Interviewer: The target is a pentatricopeptide repeat-containing protein from Sapindales, possibly a single domain of it: MSMVGDGFVVFSAILRRGFNLDVMTFTHLIKGLFTKGRPMEATRLLNKMIVFGCRPDVVTFATLIHGLCRSDNPIVALELHEHVVNGNSKYGVTCKPNIVWYGSIIDGLCKDGFTDKAKELFSKMKGNGCW

The starting binder is a nanobody, numbered sequentially along its chain: QVQLVESGGGLVQAGGSLRLSCAASGRTSKVVLMGWFRQAPGKEREFVAAILLQLEITYYADSVKGRFTISRDNAKNTVYLQMNSLKPEDTAVYYCAASRTSFKIGSPSNYQYWGQGTQVTVSS

Structure prediction before any mutation:
């Protein structure tokens, strides 16, 4: 049993001992949960991060986007992307995606047969100056 | 390949509450969105609420905001609709629906799977 495989349990233990967590620590735990095939727990940890007042950054969201796409959840990744870039985010921030971020979602959409949506997103990427 | 089974409908007085449940079974791995529509006699099926299962982001029709809450079970593919402060105009057959996409959340045509419906009747 690895510390990464039990990221939610480790998170709870850290809080019970009064330790503060920062953005980098939350992002590492989220990545670990995706690596262990636990995408629901990874996305729930994002919500915990926000509740505890730790604001996700572009690295946090890129980690989530990549993990969701690799766990066969490109539609969910697209929805997260829309919430982060449109400024009406429950996460309290907006971020500018990078080319890897867009590429992950576009590739996932294509593999699932949503080519029209992938083309739409590719056009948005070019319009935002992300090559 | 996905079956949706609603429960929790019934008769309730105006101002009362009901909780609807929708259990999904079958090949649910690609279902990203679950929600509720309703249809009163002589009217078109209308959007009520939906939840994006993985992110737990919720959407509501304006007519139910503040009164209805959609949620999901942590351990099961079950979605709940808590209906508070019910009004006679909420009387309808409530249908659970599920979709592989979230592109047009309020449109019935974008949902691939539907339950049989459960009757909700709100008396004056």
């Amino acid at each position: 049993m690895s510390m990464v495989g039990d990221g939610f349990v480790v998170f709870s233990a850290i809080l019970r001992r009064g330790f503060n967590l920062d953005v980098m620590t939350f992002t590492h735990l989220i990545k670990g949960l995706f690596t262990k095939g636990r995408p629901m727990e990874a996305t729930r940890l994002l919500n915990k991060m926000i509740v505890f007042g730790c604001r996700p950054d572009v690295v946090t969201f890129a980690t989530l986007i990549h993990g969701l796409c690799r766990s066969d959840n490109p539609i969910v990744a697209l929805e997260l992307h829309e919430h982060v870039v449109n400024g009406n985010s429950k996460y309290g921030v907006t971020c500018k995606p990078n080319i890897v971020w867009y590429g992950s979602i576009i590739d996932g959409l294509c593999k699932d047969g949503f080519t029209d949506k992938a083309k739409e997103l590719f056009s948005k990427m070019k319009g935002n100056g992300c090559w | 390949q996905v079956q949706l089974v609603e429960s929790g409908g019934g008769l309730v007085q105006a101002g009362g509450s009901l909780r609807l449940s929708c259990a999904a079974s079958g090949r649910t791995s690609k279902v990203v969105l679950m929600g509720w529509f309703r249809q009163a006699p002589g009217k078109e099926r209308e959007f009520v609420a939906a939840i994006l299962l993985q992110l737990e982001i919720t959407y509501y029709a304006d007519s139910v905001k503040g009164r209805f809450t959609i949620s999901r079970d942590n351990a099961k593919n079950t979605v709940y609709l808590q209906m508070n402060s019910l009004k006679p105009e909420d009387t309808a057959v409530y249908y659970c629906a599920a979709s592989r996409t979230s592109f047009k959340i309020g449109s019935p045509s974008n949902y691939q799977y539907w339950g049989q419906g459960t009757q909700v009747t709100v008396s004056s």

Where do they meet?

Designer: On a mostly helical surface. The binder's CDR2 lies across the target's M40, T43, V76, E79 and L80, CDR3 reaches I75, F114 and K117, and CDR1 pairs a lysine with D72. None of these binders has been made or assayed, so every structure and outcome is a prediction. Each design is compared with the parent, the best one so far.

Interviewer: Take the binder swap L52->K. This CDR2 leucine rests against the target's E79. What happens?

Designer: It is predicted to be harmless, with no real gain, so the parent stays. Lysine still leans on E79 but forms no salt bridge, and the binder's Q54 loses hold of the target's T43. Its long hydrocarbon stem probably stands in for leucine.

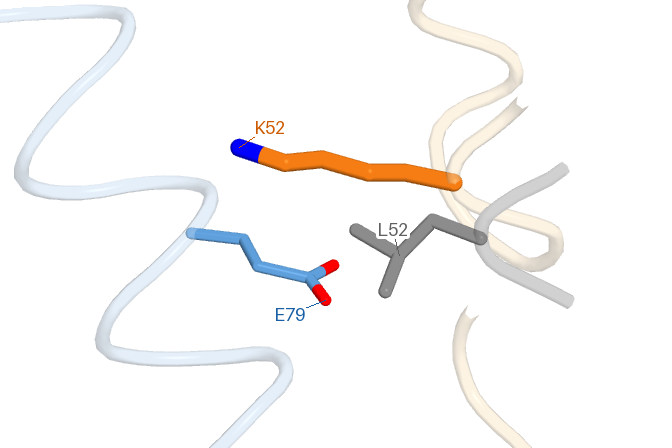
L52->K beside the target's E79, with the old side chain gray, the new one orange and target residues blue. In every panel, a dashed line is a polar contact in that particular model; the text counts only contacts that most of the models share.

Interviewer: What about L52->Y + L53->H? Besides L52's contact with E79, this replaces a leucine that grazes the target's M40.

Designer: The pair is predicted to be very harmful. No reliable binding arrangement emerges. Adjacent rings may crowd the loop, but neither swap can be blamed individually.

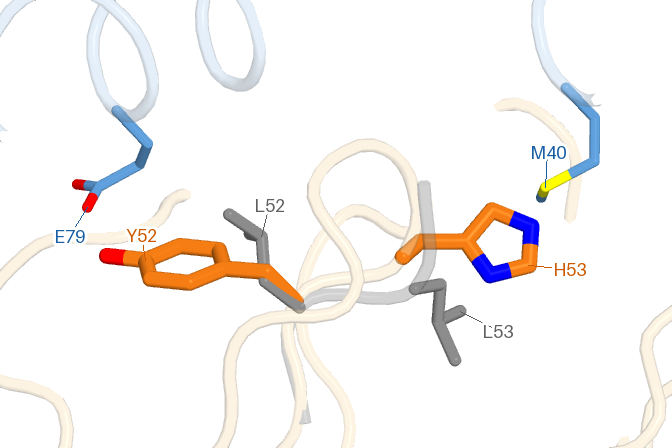
L52->Y + L53->H laid onto the parent's pose, near the target's M40 and E79.

Interviewer: L55->Q changes a CDR2 leucine nestled among the target's T43, V76, E79 and L80. How does it fare?

Designer: The predicted harm is large, and the binder's placement becomes uncertain. A flexible polar amide is probably a poor substitute for leucine against the greasy V76 and L80.

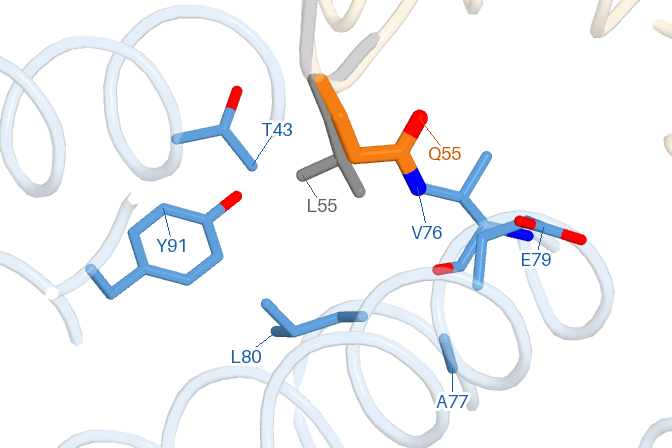
L55->Q laid onto the parent's pose, among the target's T43, V76, E79 and L80.

Interviewer: In CDR3, S102 hydrogen-bonds to the target's E79, and F103 lies against I75, F114 and K117. What does S102->K + F103->W do?

Designer: That design is predicted to be harmful. Yet lysine makes salt bridges to the target's E79 and E82, and tryptophan adds L78 to the old ring's partners. The contacts don't explain the loss, though exposed salt bridges often yield little once the cost of shedding water is paid.

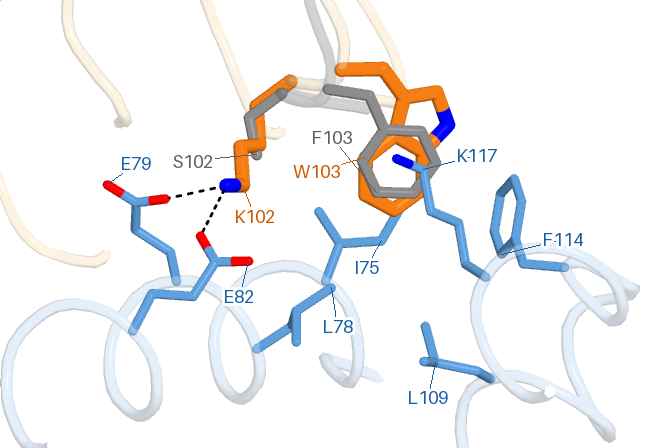
S102->K + F103->W with the target's I75, L78, E79, E82, F114 and K117.

Interviewer: And R100->F + F103->W, where the CDR3 arginine only brushes the target's I75?

Designer: Very harmful, by the prediction. The new phenylalanine scarcely reaches I75 either, while tryptophan again touches I75, L78, F114 and K117. Both designs containing W103 lose ground, which casts suspicion on it without isolating it.

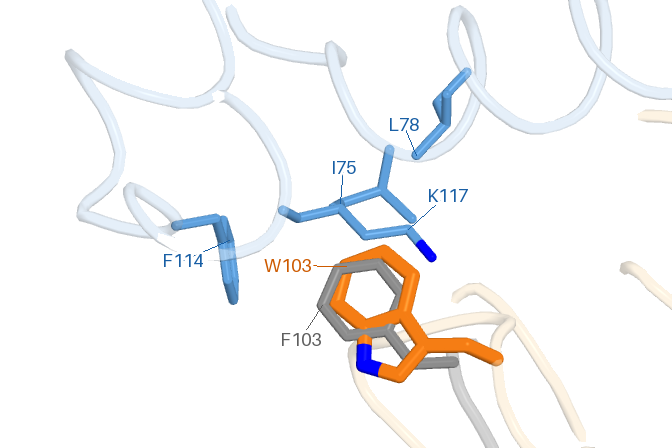
F103->W among the target's I75, L78, F114 and K117.

Interviewer: Consider Q54->W + L55->H. In CDR2, Q54 hydrogen-bonds to the target's T43 and the backbone of P39, and touches M40, L68 and V76. L55 sits by T43, V76, E79 and L80.

Designer: Together they are predicted to be helpful, and this becomes the parent. Tryptophan gives up the hydrogen bonds but spreads over the target's P39, M40, T43, L68, N73 and V76, a largely nonpolar patch that should suit a broad ring. Histidine stays against V76, E79 and L80 and hydrogen-bonds to V76's backbone, while its own backbone bonds to N47 and K90. This design alone cannot divide the credit.

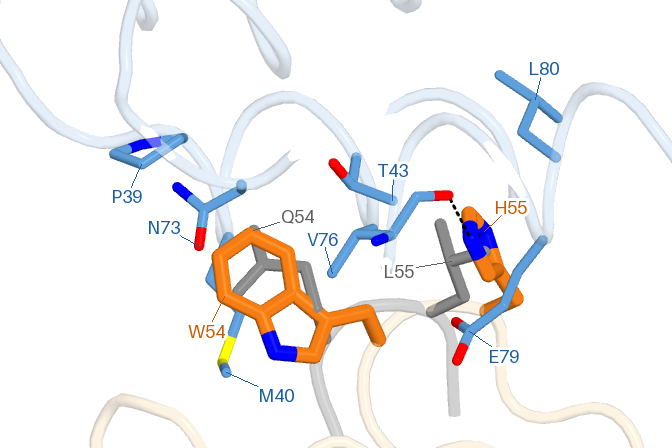
Q54->W + L55->H against the target's P39, M40, T43, N73, V76, E79 and L80.

Interviewer: N110->E alters a CDR3 residue with no lasting contact to the target. What is the result?

Designer: It is predicted to be helpful and is carried forward. Glutamate has no steady partner on the target either, and the binder's I57 loses a contact with the target's Y91. The contacts leave the gain unexplained; loop shape or overall charge might contribute.

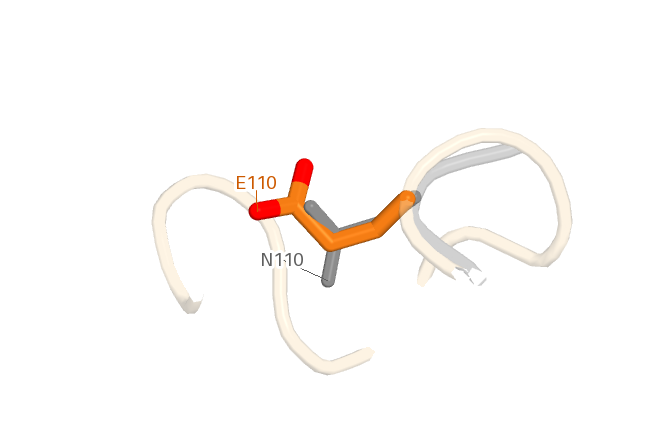
N110->E, with no target residue near enough to draw.

Interviewer: In this parent, F103 touches the target's I75, L78, F114 and K117. What about F103->Y?

Designer: One added hydroxyl is predicted to be very harmful. Tyrosine retains only K117. Presumably the polar tip is hard to accommodate among I75, L78 and F114, so the ring shifts away from them.

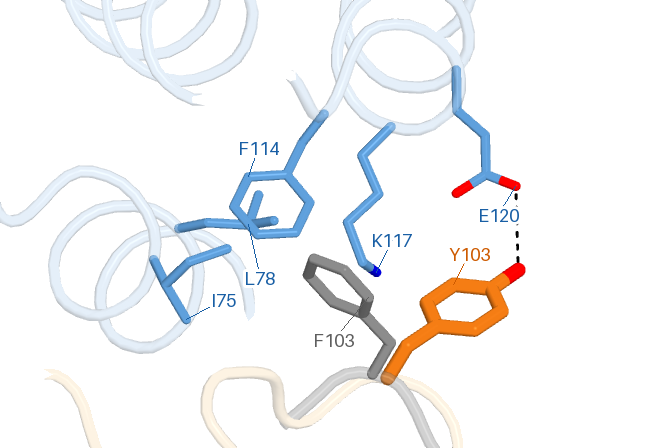
F103->Y near the target's I75, L78, F114, K117 and E120.

Interviewer: How does L52->V go, shortening the leucine that rests on the target's E79?

Designer: Here too the predicted harm is large. Valine hardly reaches E79, and the binder's W54 slides off the target's P39 and M40 toward E79 and L80. The binder's K30 gains a salt bridge to D112, to no avail. Position 52 may brace the loop, which needs the reach that leucine and lysine share.

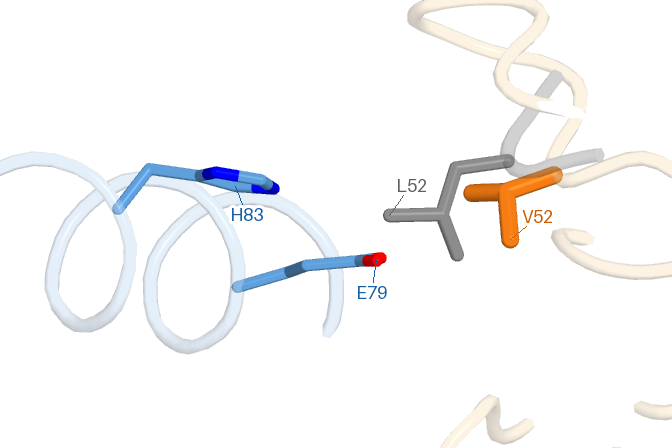
L52->V beside the target's E79 and H83.

Interviewer: S102->G + F103->V trims both the serine bonded to the target's E79 and the ring against I75, L78, F114 and K117. What follows?

Designer: The combination is predicted to be severely harmful, leaving no trustworthy docked structure. Losing a hydrogen bond and much nonpolar surface while loosening the backbone probably costs CDR3 its grip, though the swaps cannot be separated.

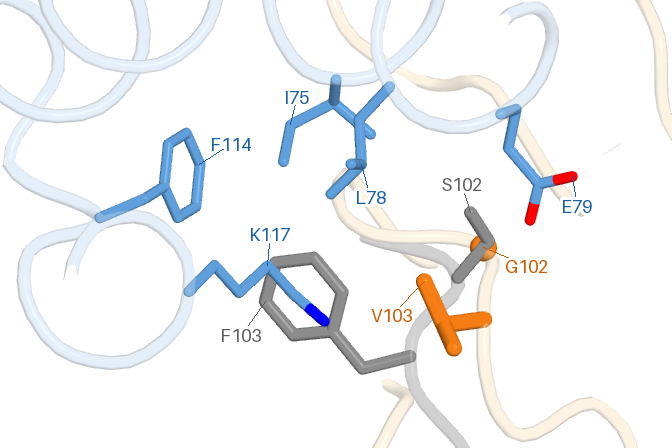
S102->G + F103->V with the target's I75, L78, E79, F114 and K117.

Interviewer: L53 now hydrogen-bonds through its backbone to the target's R44. What does L53->Y change?

Designer: Very little: it is predicted to be harmless, and the parent is kept. The backbone bond survives and tyrosine settles against the target's M40, while the binder's H55 loses a hydrogen bond to E79. A backbone contact likely leaves some freedom in the side chain.

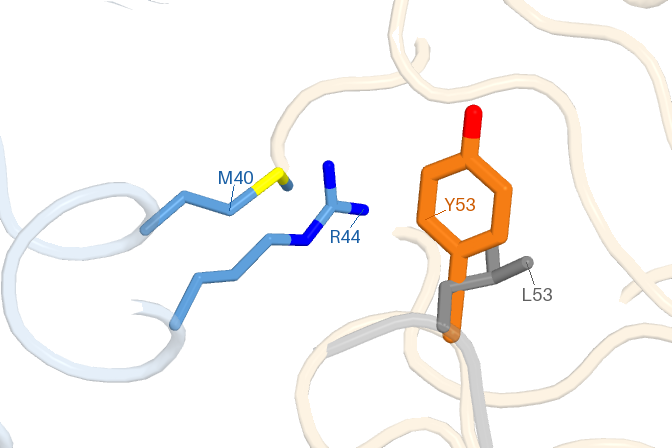
L53->Y beside the target's M40 and R44.

Interviewer: H55->L restores the original residue. The histidine touches the target's T43, V76, E79 and L80, hydrogen-bonds to E79 and V76's backbone, and uses its own backbone to bind N47 and K90.

Designer: The reversal is predicted to be helpful, giving a new parent. Leucine keeps the backbone bonds and lies against E79 and L80, and the binder's E56 gains a hydrogen bond to N47. A nonpolar side chain seems to suit this spot better, despite fewer contacts. That suggests W54 drove the earlier paired gain.

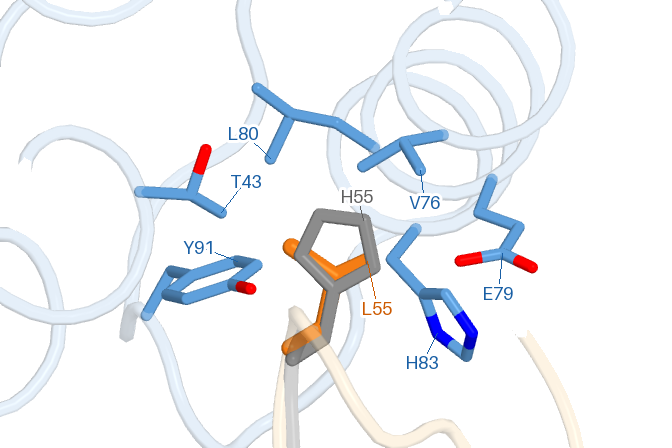
H55->L among the target's T43, V76, E79 and L80.

Interviewer: What about E56->Q + S102->N? In CDR2, E56 has a salt bridge to the target's R44, a hydrogen bond to N47 and a backbone bond to K90. S102 bonds to and rests on E79.

Designer: These swaps are predicted to be harmful. Glutamine keeps only N47, and asparagine bonds to E79 without the close fit. Losing the charge opposite R44 is a plausible cause, but either swap could contribute.

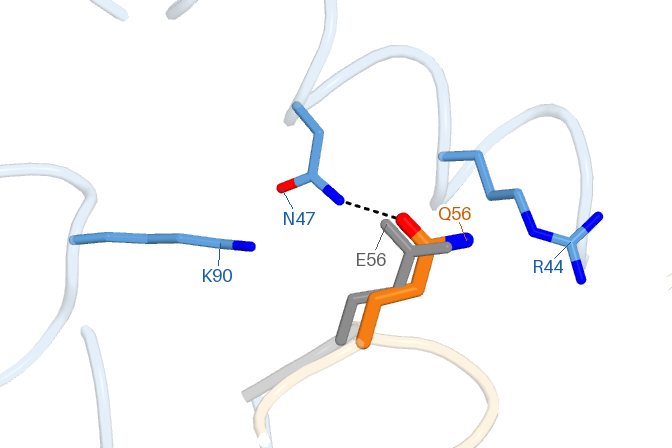
E56->Q near the target's R44, N47 and K90.

Interviewer: And L55->E, at the leucine lying against the target's E79 and L80?

Designer: The prediction is that it is harmful. Glutamate preserves those contacts and the backbone bonds to N47 and K90, but puts a negative charge close to E79. Repulsion is the likely cost.

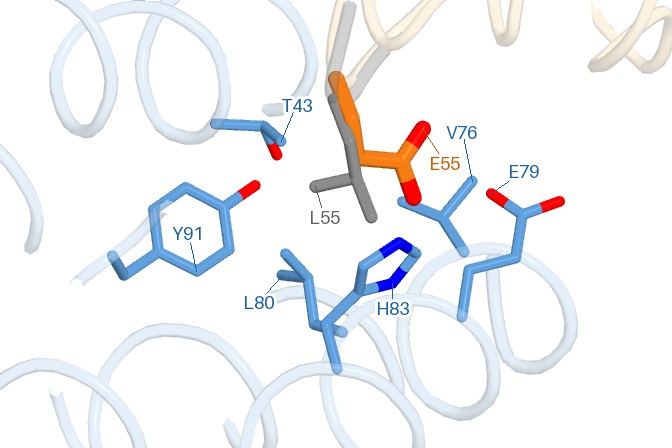
L55->E near the target's V76, E79 and L80.

Interviewer: V32 in CDR1 touches the target's I75, and T101 in CDR3 touches F114. How does V32->H + T101->F do?

Designer: Enlarging both is predicted to be harmful. Histidine reaches V76 as well as I75, phenylalanine stays on F114, and the binder's E56 loses its bond to the target's N47. The added bulk may nudge the binder out of position, though which ring matters is unclear.

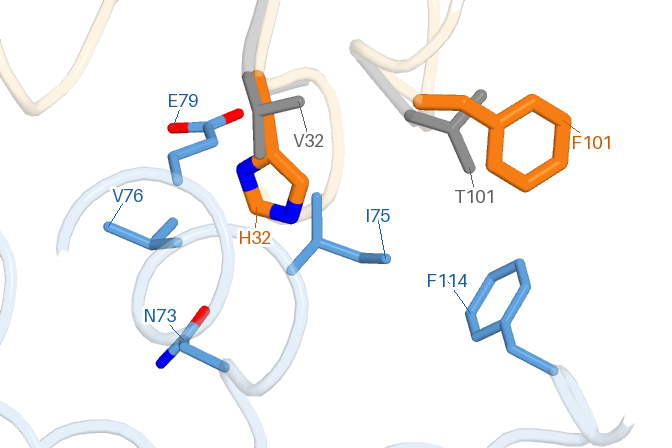
V32->H + T101->F near the target's I75, V76 and F114.

Interviewer: L52->I + S102->H changes two residues that meet the target's E79, the serine through a hydrogen bond. What comes of it?

Designer: It is predicted to be strongly harmful. Isoleucine still touches E79. Histidine lies against I75, L78 and E79 but lacks the hydrogen bond, and the binder's E56 again loses N47. Isoleucine branches near the backbone, as valine does, which may distort CDR2, but histidine could equally be responsible.

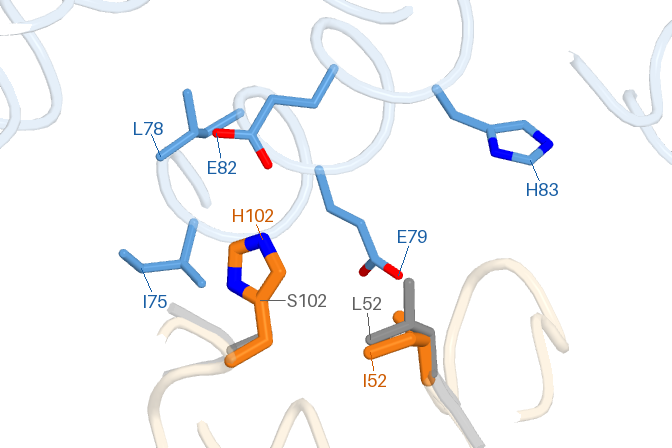
L52->I + S102->H with the target's I75, L78 and E79.

Interviewer: What about F103->L, replacing the ring against the target's I75, L78, F114 and K117?

Designer: This swap is predicted to be harmful. Leucine holds only K117, and a new contact between the binder's framework R72 and the target's R44 doesn't compensate. Being nonpolar is apparently insufficient without phenylalanine's reach and flat shape.

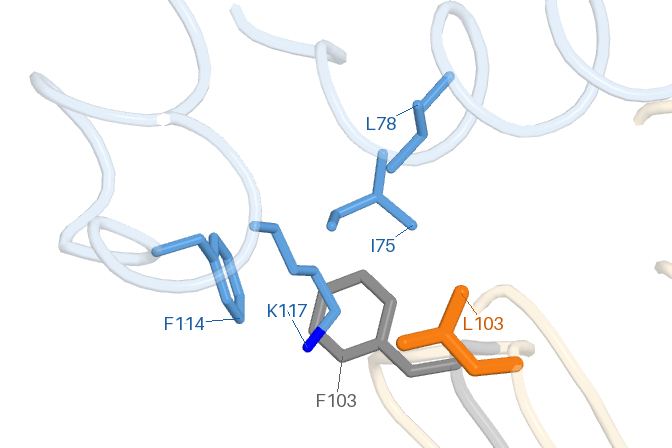
F103->L near the target's I75, L78, F114 and K117.

Interviewer: Which design is best overall?

Designer: The one carrying Q54->W + N110->E, with leucine back at position 55. It is predicted to be far better than the start, and its modelled interface is confident. Its sequence is: QVQLVESGGGLVQAGGSLRLSCAASGRTSKVVLMGWFRQAPGKEREFVAAILLWLEITYYADSVKGRFTISRDNAKNTVYLQMNSLKPEDTAVYYCAASRTSFKIGSPSEYQYWGQGTQVTVSS

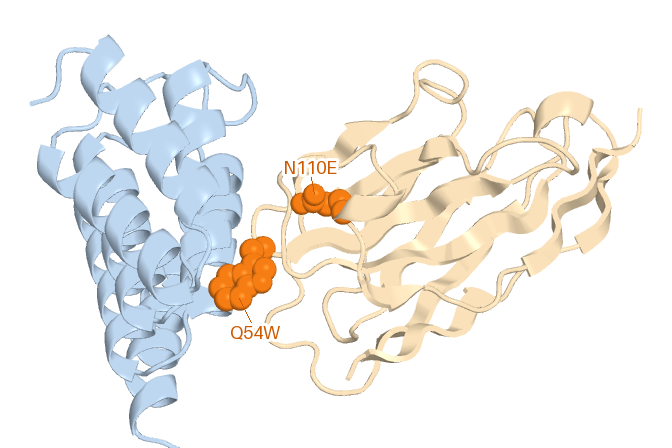
The final complex, with the target pale blue, the binder pale orange and side chains that differ from the start as orange spheres.

Interviewer: So what does this target want from a binder?

Designer: The predictions favor well-fitted nonpolar side chains: tryptophan at binder position 54 over the target's P39, M40, L68 and V76, leucine at 55 against L80, and phenylalanine at 103 among I75, L78 and F114. Position 52 needs leucine's or lysine's reach toward E79, while 53 tolerates tyrosine. They also favor glutamate at 110, for unclear reasons, and keeping E56 opposite R44 and S102 bonded to E79, though those two change only in paired swaps.

They disfavor polar or acidic residues at 55, valine at 52, and tyrosine or leucine at 103. Extra bulk around the target's I75 and F114 also looks unpromising, even when it adds contacts.